A binder for this site on the AP complex sigma subunit has to cover exposed hydrophobic side chains that lie among charged and polar ones. Burying the first kind is generally favorable, while burying the second costs energy unless a new partner replaces the water they lose.

The target sequence is: MIKAILIFNNHGKPRLSKFYEHYSEDTEQQIIRETFHLVSKRDENVCNFLEGGMLIDGSDNKLIYRHYATLYFVFCVDSSESELGILDLIQVFVETLDKCFENVCELDLIFHVDKVHNILAEMVMGGMVLETNMNEIITQVDAQNKMEKSETFIFQSPRQDR

The starting design, a 70-residue minibinder, is: GREEIRREIRILRRDIRRAKEYRRYYQEEIENNEDLDEEAIEEYREKIIELEELIVYYRTEIRRLERLLQ

This is the structural model for those sequences.
């Protein structure tokens, strides 16, 4: 089970946090702070990182991550998840973001966080992997964006996509 | 390695360009969009401040990485 998905910049500011289990706000903030502390020391280390205690519930959980220029993409998972499978999922997520934002950057996460959450929602549901095909993910996100526009939500990037 | 550092610098320079594009968009909206109410104008001013802070942060990070290449 995927328990949390976190994105940080190089200074540890969270740019996205998604929890698939219910925690208090204080516990969520503690998980966020400790996760960055741990992954920033181990830059480029994508395996064998087991974290117990305060991260989630003291279970035998893993932090599996990739550092992509100015962003850390971190998945906190239990022992039922394959490390290689989660690394592949992170790659699909980053490639999907790159396609949607034309080389995703921190600013896209700041100003379009709802679109990033919509992408995640097509990939992971209730901590379970739902879809890994990038074209299918994009198709479902575009359908979602169309519905949100009719409810007066605006998903616009001021980037020069013209 | 050194090639990885050079790649990070290139990405940060791209991010500065994008931050300037976002800033220009909001500046032009404040100046030209007659439909903006005062609350929206103030929100856009706050976004411009955040973008200026991010540009400073990206430039500082580039300087740090350039020192590592020396």
């Amino acid at each position: 089970m995927i328990k949390a998905i976190l994105i940080f910049n190089n200074h540890g500011k969270p740019r996205l946090s998604k929890f698939y289990e219910h925690y208090s706000e204080d516990t969520e903030q503690q998980i966020i702070r400790e996760t960055f502390h741990l992954v920033s020391k181990r830059d480029e280390n994508v395996c064998n990182f087991l974290e117990g205690g305060m991260l989630i519930d003291g279970s035998d959980n893993k932090l599996i991550y990739r550092h992509y220029a100015t962003l850390y993409f971190v998945f906190c998972v239990d022992s039922s998840e394959s490390e290689l499978g989660i690394l592949d999922l992170i790659q699909v997520f980053v490639e999907t973001l790159d396609k949607c934002f034309e080389n995703v950057c921190e600013l896209d996460l700041i100003f379009h966080v709802d679109k990033v959450h919509n992408i995640l929602a097509e990939m992971v549901m209730g901590g379970m992997v739902l879809e890994t095909n990038m074209n299918e993910i994009i198709t479902q996100v575009d359908a979602q964006n169309k519905m949100e526009k009719s409810e007066t939500f605006i998903f616009q990037s001021p980037r020069q996509d013209r | 390695g050194r090639e990885e550092i050079r790649r990070e610098i290139r990405i940060l320079r791209r991010d500065i360009r994008r931050a300037k594009e976002y800033r220009r968009y909001y500046q032009e909206e404040i100046e030209n969009n007659e439909d903006l109410d005062e609350e929206a104008i103030e929100e856009y001013r706050e976004k411009i401040i955040e973008l200026e802070e991010l540009i400073v942060y990206y430039r500082t990070e580039i300087r740090r990485l350039e020192r590592l290449l020396q």

All structures and outcomes here are computed, so "better" and "worse" reflect predictions of the interface and no measured affinity.

At the start, the binder's first helix places Ala19 and Tyr22 against the target's Leu107, while Arg14 and Arg18 reach the loop backbone around the target's Asn103. From the second helix, Lys47 and Leu51 rest on the target's Phe111. Each variant is made from the running best and compared with it.

With Arg14Ile/Glu21Gly, computed binding goes down. No reliable pose emerges, so the new contacts are unknown. In the first helix, Arg14 had hydrogen-bonded to the backbone of the target's Asn103, which an isoleucine side chain cannot do. Glu21 had no lasting contact, but glycine tends to destabilize helices, so either change could be responsible.

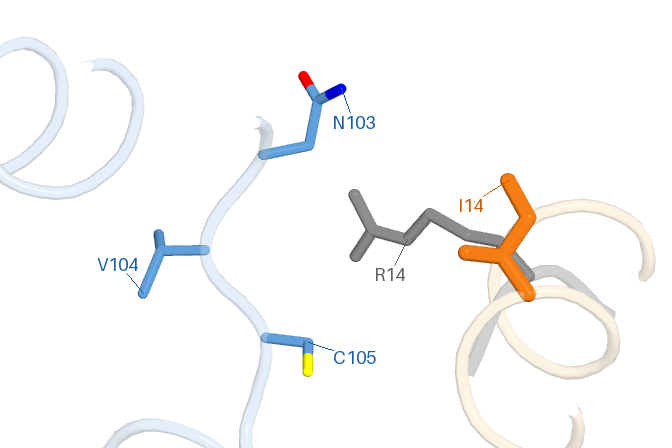
Arg14Ile beside the target's Asn103, Val104 and Cys105, with the old side chain in gray, the new one in orange and target residues in blue. Only one of the repeated predictions is pictured each time, with dashes for its possible hydrogen bonds; a bond that most other predictions lack is treated as absent in the text.

Glu21Tyr/Tyr22Asn is predicted to bind worse, again without a dependable pose. Tyr22 had lain against the target's Leu107, Phe111, Pro158 and Arg159 and hydrogen-bonded to Asp108. Asparagine is probably too small and polar to fill that space, though the new tyrosine next door may also contribute.

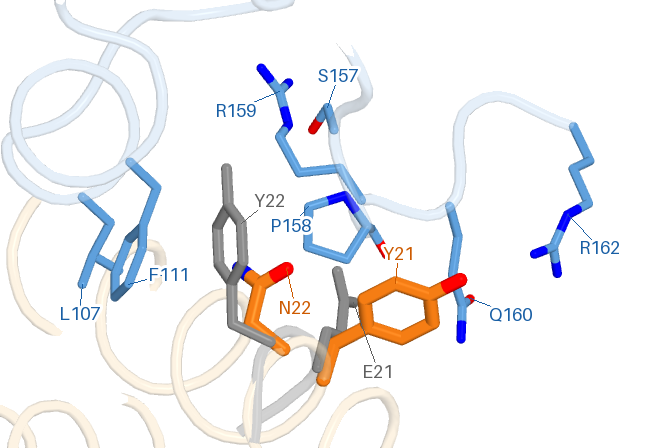
Glu21Tyr/Tyr22Asn laid onto the earlier pose, with target residues including Leu107, Phe111 and Pro158.

Glu61Asp comes out ahead in the prediction and becomes the running best. In the second helix, Glu61 only grazed the target's His11, whereas the shorter aspartate hydrogen-bonds to it, perhaps because its carboxylate is better placed. The first helix gains too: Glu8 bonds to the target's Asn10, Ile11 meets Thr70, and Arg14 adds a bond to Asn103.

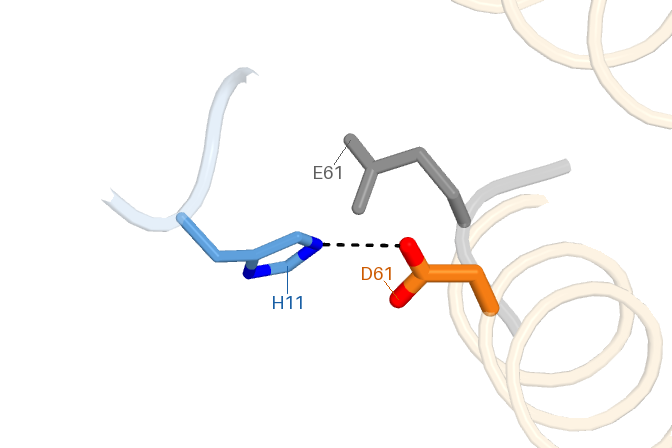
Glu61Asp beside the target's His11.

Computed binding goes up with Tyr26Phe/Lys47Tyr, and both changes are carried forward. Tyr26, in the first helix, had only brushed the target's Phe111, while phenylalanine sits against it. Tyr47 keeps the contact that lysine made with the same residue, now using an uncharged ring. A more aromatic cover plausibly suits Phe111, although neither change can be credited alone. The binder's Tyr22 also gains the target's Phe155, and Glu50 trades contact with Phe111 for a salt bridge to the target's Arg15.

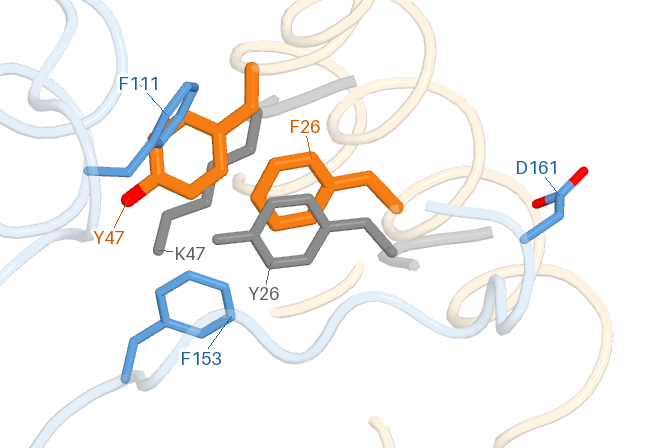
Tyr26Phe/Lys47Tyr with the target's Phe111, Phe153 and Asp161.

Glu4His/Leu51Met leaves computed binding about level and is not kept. Position 4, early in the first helix, has no lasting contact either way. Met51 retains leucine's contact with the target's Phe111 and adds Leu107, suggesting that another flexible hydrophobic chain fits here without offering a clear gain.

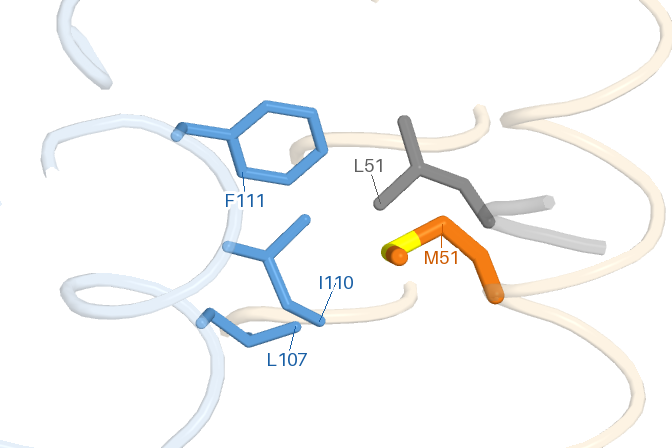
Leu51Met with the target's Leu107, Ile110 and Phe111.

Arg18Tyr/Tyr22Asn falls far behind in the prediction. Arg18 had rested on the target's Cys105 and formed a salt bridge with Asp108; tyrosine lies against Pro158 and Arg159 instead. Asn22 only skims the target, giving up the ring's packing on Leu107, Phe111 and Phe155 and its bond to Asp108. The binder's Arg14 also loses its backbone bond to the target's Asn103. Removing both partners of Asp108 along with a large hydrophobic contact is a likely cause.

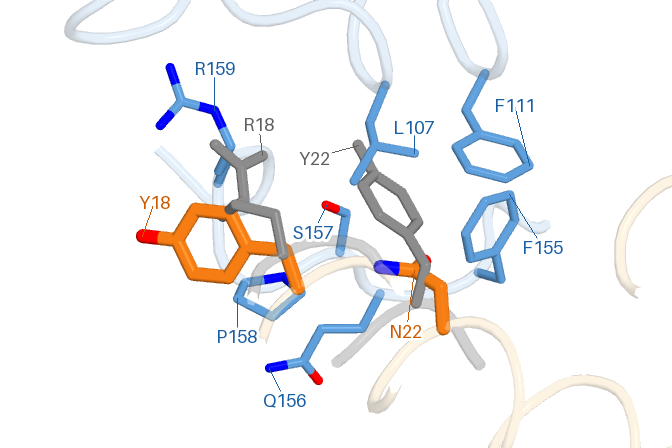
Arg18Tyr/Tyr22Asn with target residues including Leu107, Phe111, Phe155, Pro158 and Arg159.

For Glu4Asp/Arg14His, computed binding goes down. Position 4 stays out of steady contact, while His14 hardly reaches the target's Asn103, whose backbone arginine had bonded. That points to position 14, where a long hydrogen-bond donor seems needed to reach the loop.

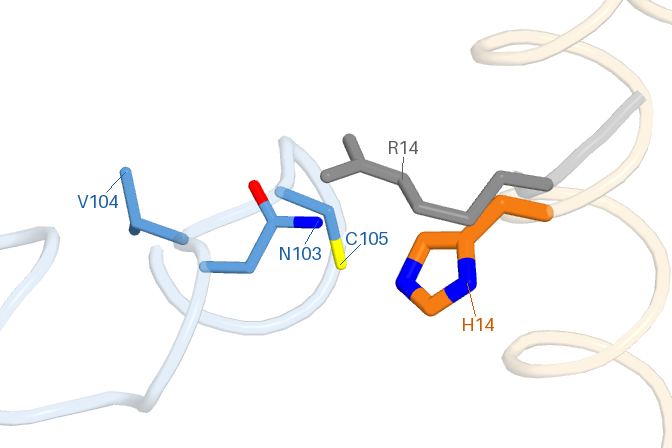
Arg14His beside the target's Asn103, Val104 and Cys105.

Tyr22Gln/Asp61Ser is predicted to bind much worse. Gln22 still contacts the target's Phe111 and Phe155, and bonds to the Phe155 backbone, but loses Leu107 and Asp108. Ser61 lets go of the target's His11. The binder shifts, with Ile11 leaving the target's Ala69 and Arg18 leaving Cys105. New contacts, including a salt bridge from Glu50 to the target's Lys13, apparently do not compensate.

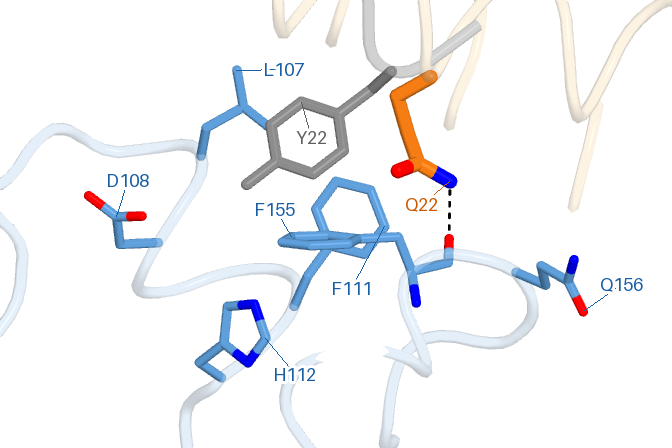
Tyr22Gln with target residues including Leu107, Asp108, Phe111 and Phe155.

Glu21Gly/Tyr58Trp comes out behind in the prediction. In the second helix, Tyr58 had hydrogen-bonded to the target's Glu106; tryptophan packs against Glu106 and Leu107 without that bond. Gly21 gives up only faint contacts, and the binder's Arg18 slips off the target's Cys105. The cost may come from covering a carboxylate without pairing it, from glycine loosening the helix, or both.

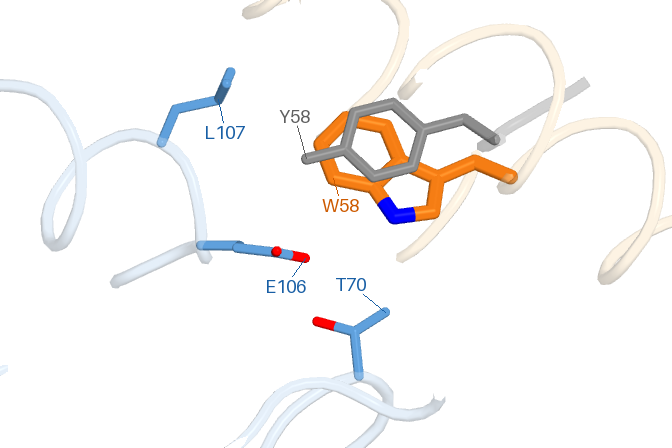
Tyr58Trp with the target's Thr70, Glu106 and Leu107.

Computed binding drops steeply with Glu50Asp/Asp61Pro. Asp50 keeps the salt bridge to the target's Arg15 and adds one to Lys13, but Pro61 loses the bond to His11. The pose moves, taking the binder's Ile11 off the target's Ala69 and bringing Asp15 onto Cys105. Proline is the likelier culprit, since it lacks the backbone NH that a helix relies on, but it is not tested alone.

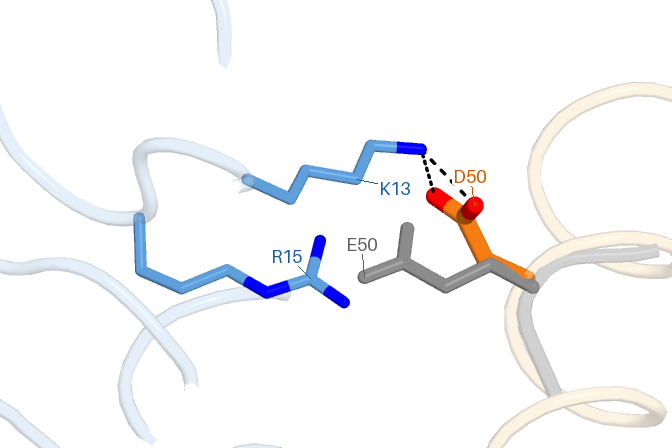
Glu50Asp with the target's Lys13 and Arg15, the old binder laid onto the new pose.

Tyr58Phe is predicted to bind far worse. Removing the hydroxyl eliminates the hydrogen bond to the target's Glu106, and the remaining ring makes only glancing contact. The binder's Tyr22 gains a bond to the target's His112, but in this setting the lost bond seems to matter more.

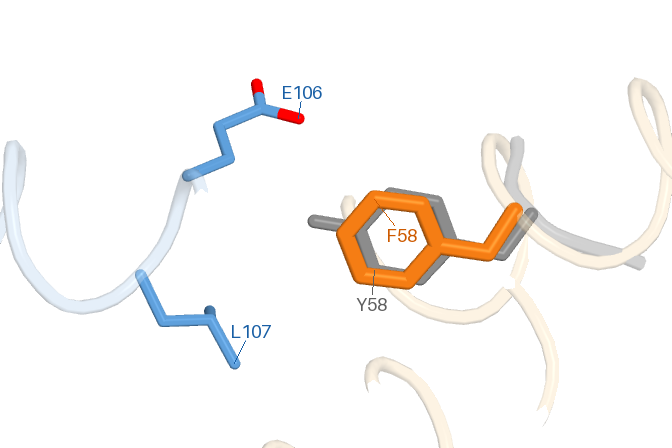
Tyr58Phe with the target's Glu106 and Leu107.

With Glu4Lys/Leu51Phe, computed binding goes down sharply. Lys4 forms a salt bridge with the target's Glu44, Phe51 adds Leu107 to the existing Phe111 contact, and the binder's Glu50 gains the target's Lys13. These contacts do not explain the loss. One possibility is that a rigid ring crowds a space that leucine and methionine both fit.

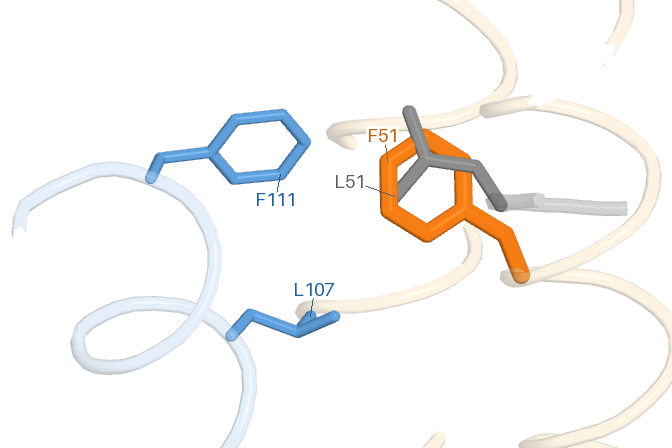
Leu51Phe with the target's Leu107 and Phe111.

Asp15Gly comes out behind in the prediction. This first-helix aspartate lightly touched the target's Thr70, Cys105 and Leu107, and glycine retains only a trace of the Leu107 contact. The binder's Tyr22 also loses the target's Phe155. With so little direct contact at stake, a less stable helix is a reasonable explanation.

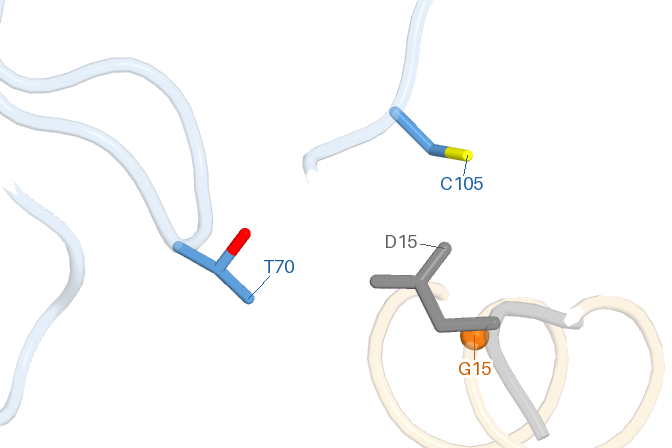
Asp15Gly with the target's Thr70 and Cys105.

Glu21Ser/Leu54Phe makes no appreciable difference to computed binding, so the running best stands. Ser21 drops glutamate's faint contacts. In the second helix, Phe54 presses on the target's Leu107 and Ile110, which leucine only brushed. The binder's Arg18, Tyr22 and Tyr57 gain hydrogen bonds, but Tyr22 loses the target's Phe155 and Glu50 loses the target's Arg15, so gains and losses may cancel.

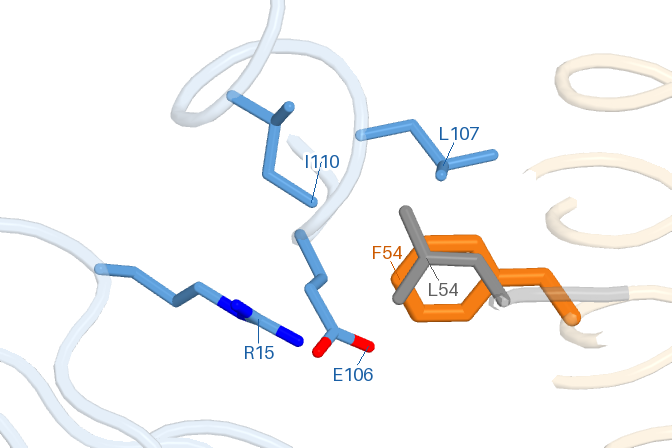
Leu54Phe with the target's Arg15, Glu106, Leu107 and Ile110.

Phe26Tyr/Glu50Trp is predicted to bind considerably worse. The restored Tyr26 contacts the target's Phe155 as well as Phe111. Trp50 spreads over the target's Leu107, Ile110 and Phe111 but cannot make glutamate's salt bridge to Arg15. The extra packing may fail to repay that lost charge pair, though the returning hydroxyl at position 26 could share the blame.

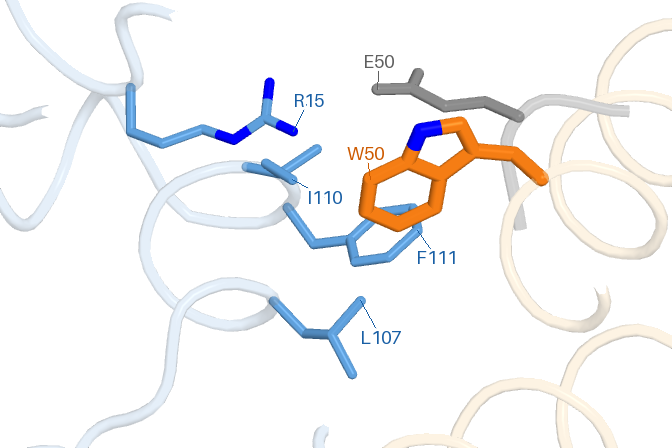
Glu50Trp with the target's Arg15, Leu107, Ile110 and Phe111.

Tyr58Phe/Asp61Glu comes out ahead in the prediction and becomes the running best. The bonds from these positions to the target's Glu106 and His11 both disappear: Phe58 just grazes Cys105 and Leu107, and Glu61 has no steady partner. The binder settles differently, with Ile11 moving from the target's Ala69 to Asn103, Arg14 bonding to the Glu102 backbone, and Asp15 replacing Arg18 on Cys105.

Tyr58Phe alone was strongly unfavorable in the prediction, and aspartate had earlier been preferred at position 61, so the two positions appear to depend on each other. Releasing both bonds may let the binder find a better fit. Similar shifts accompanied the losing serine and proline variants at position 61, however, so movement alone does not account for the gain.

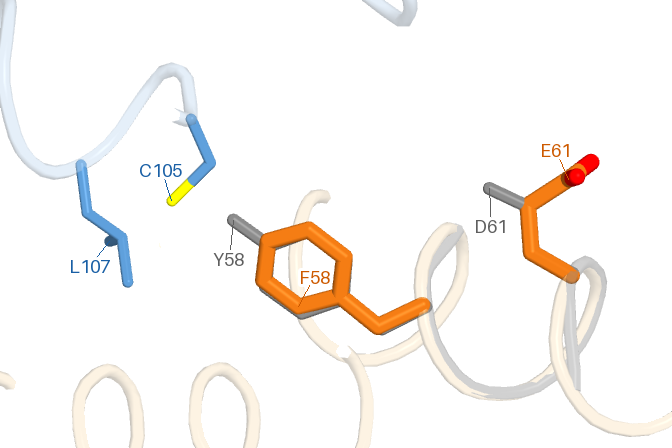
Tyr58Phe/Asp61Glu with the target's Cys105 and Leu107, the old binder laid onto the new pose.

Computed binding is essentially unchanged by Phe26Met, which is not kept. Methionine lies against the target's Phe111 as phenylalanine did, suggesting that a nonpolar side chain serves here without needing a ring.

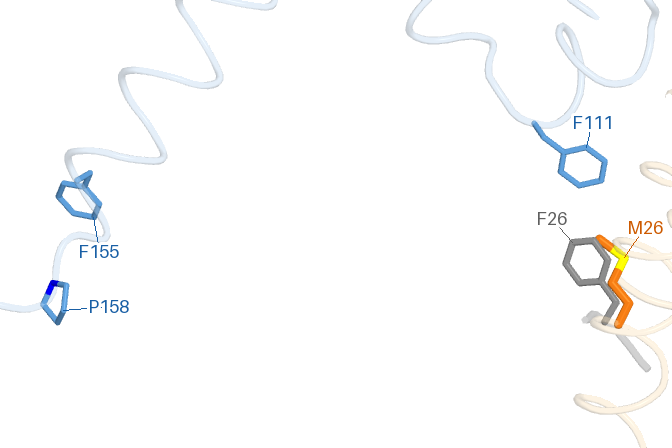
Phe26Met with the target's Phe111, Phe155 and Pro158.

The best design overall is the Tyr58Phe/Asp61Glu variant, which has a confidently modelled interface and is predicted to bind far better than the start. Since position 61 has returned to glutamate, its net changes are Tyr26Phe/Lys47Tyr/Tyr58Phe.

Its sequence is: GREEIRREIRILRRDIRRAKEYRRYFQEEIENNEDLDEEAIEEYREYIIELEELIVYFRTEIRRLERLLQ

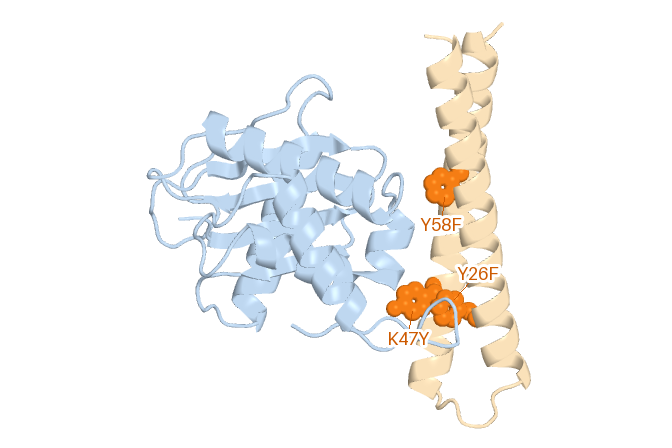
The final complex, with the target in pale blue, the binder in pale orange and side chains that differ from the start as orange spheres.

The predictions favor a hydrophobic cover over the target's Leu107, Ile110 and Phe111, supplied by the binder's Ala19, Tyr22, Phe26, Tyr47, Leu51 and Leu54. Position 22 appears to need a large ring with a polar tip, which in the final model packs against the target's Phe111 and Phe155 and bonds to His112. Position 26 accepts phenylalanine or methionine, position 47 does well with tyrosine, and position 51 suits leucine or methionine.

Around that patch, the predictions favor long donors and complementary charges: the binder's Arg14 for the target's Glu102 and Asn103 backbone, Arg18 for Asp108, and Glu50 for Lys13 and Arg15. Positions 58 and 61 are best chosen together, with tyrosine and aspartate bonding to the target in one pose, and phenylalanine and glutamate preferred in the other.

The changes to avoid, mostly judged from paired substitutions, are glycine or proline within the helices, smaller polar residues at position 22, shorter ones at 14, and bulky rings at 18, 50 or 51. On this surface, added contacts do not reliably raise computed binding, particularly when they displace a polar partner.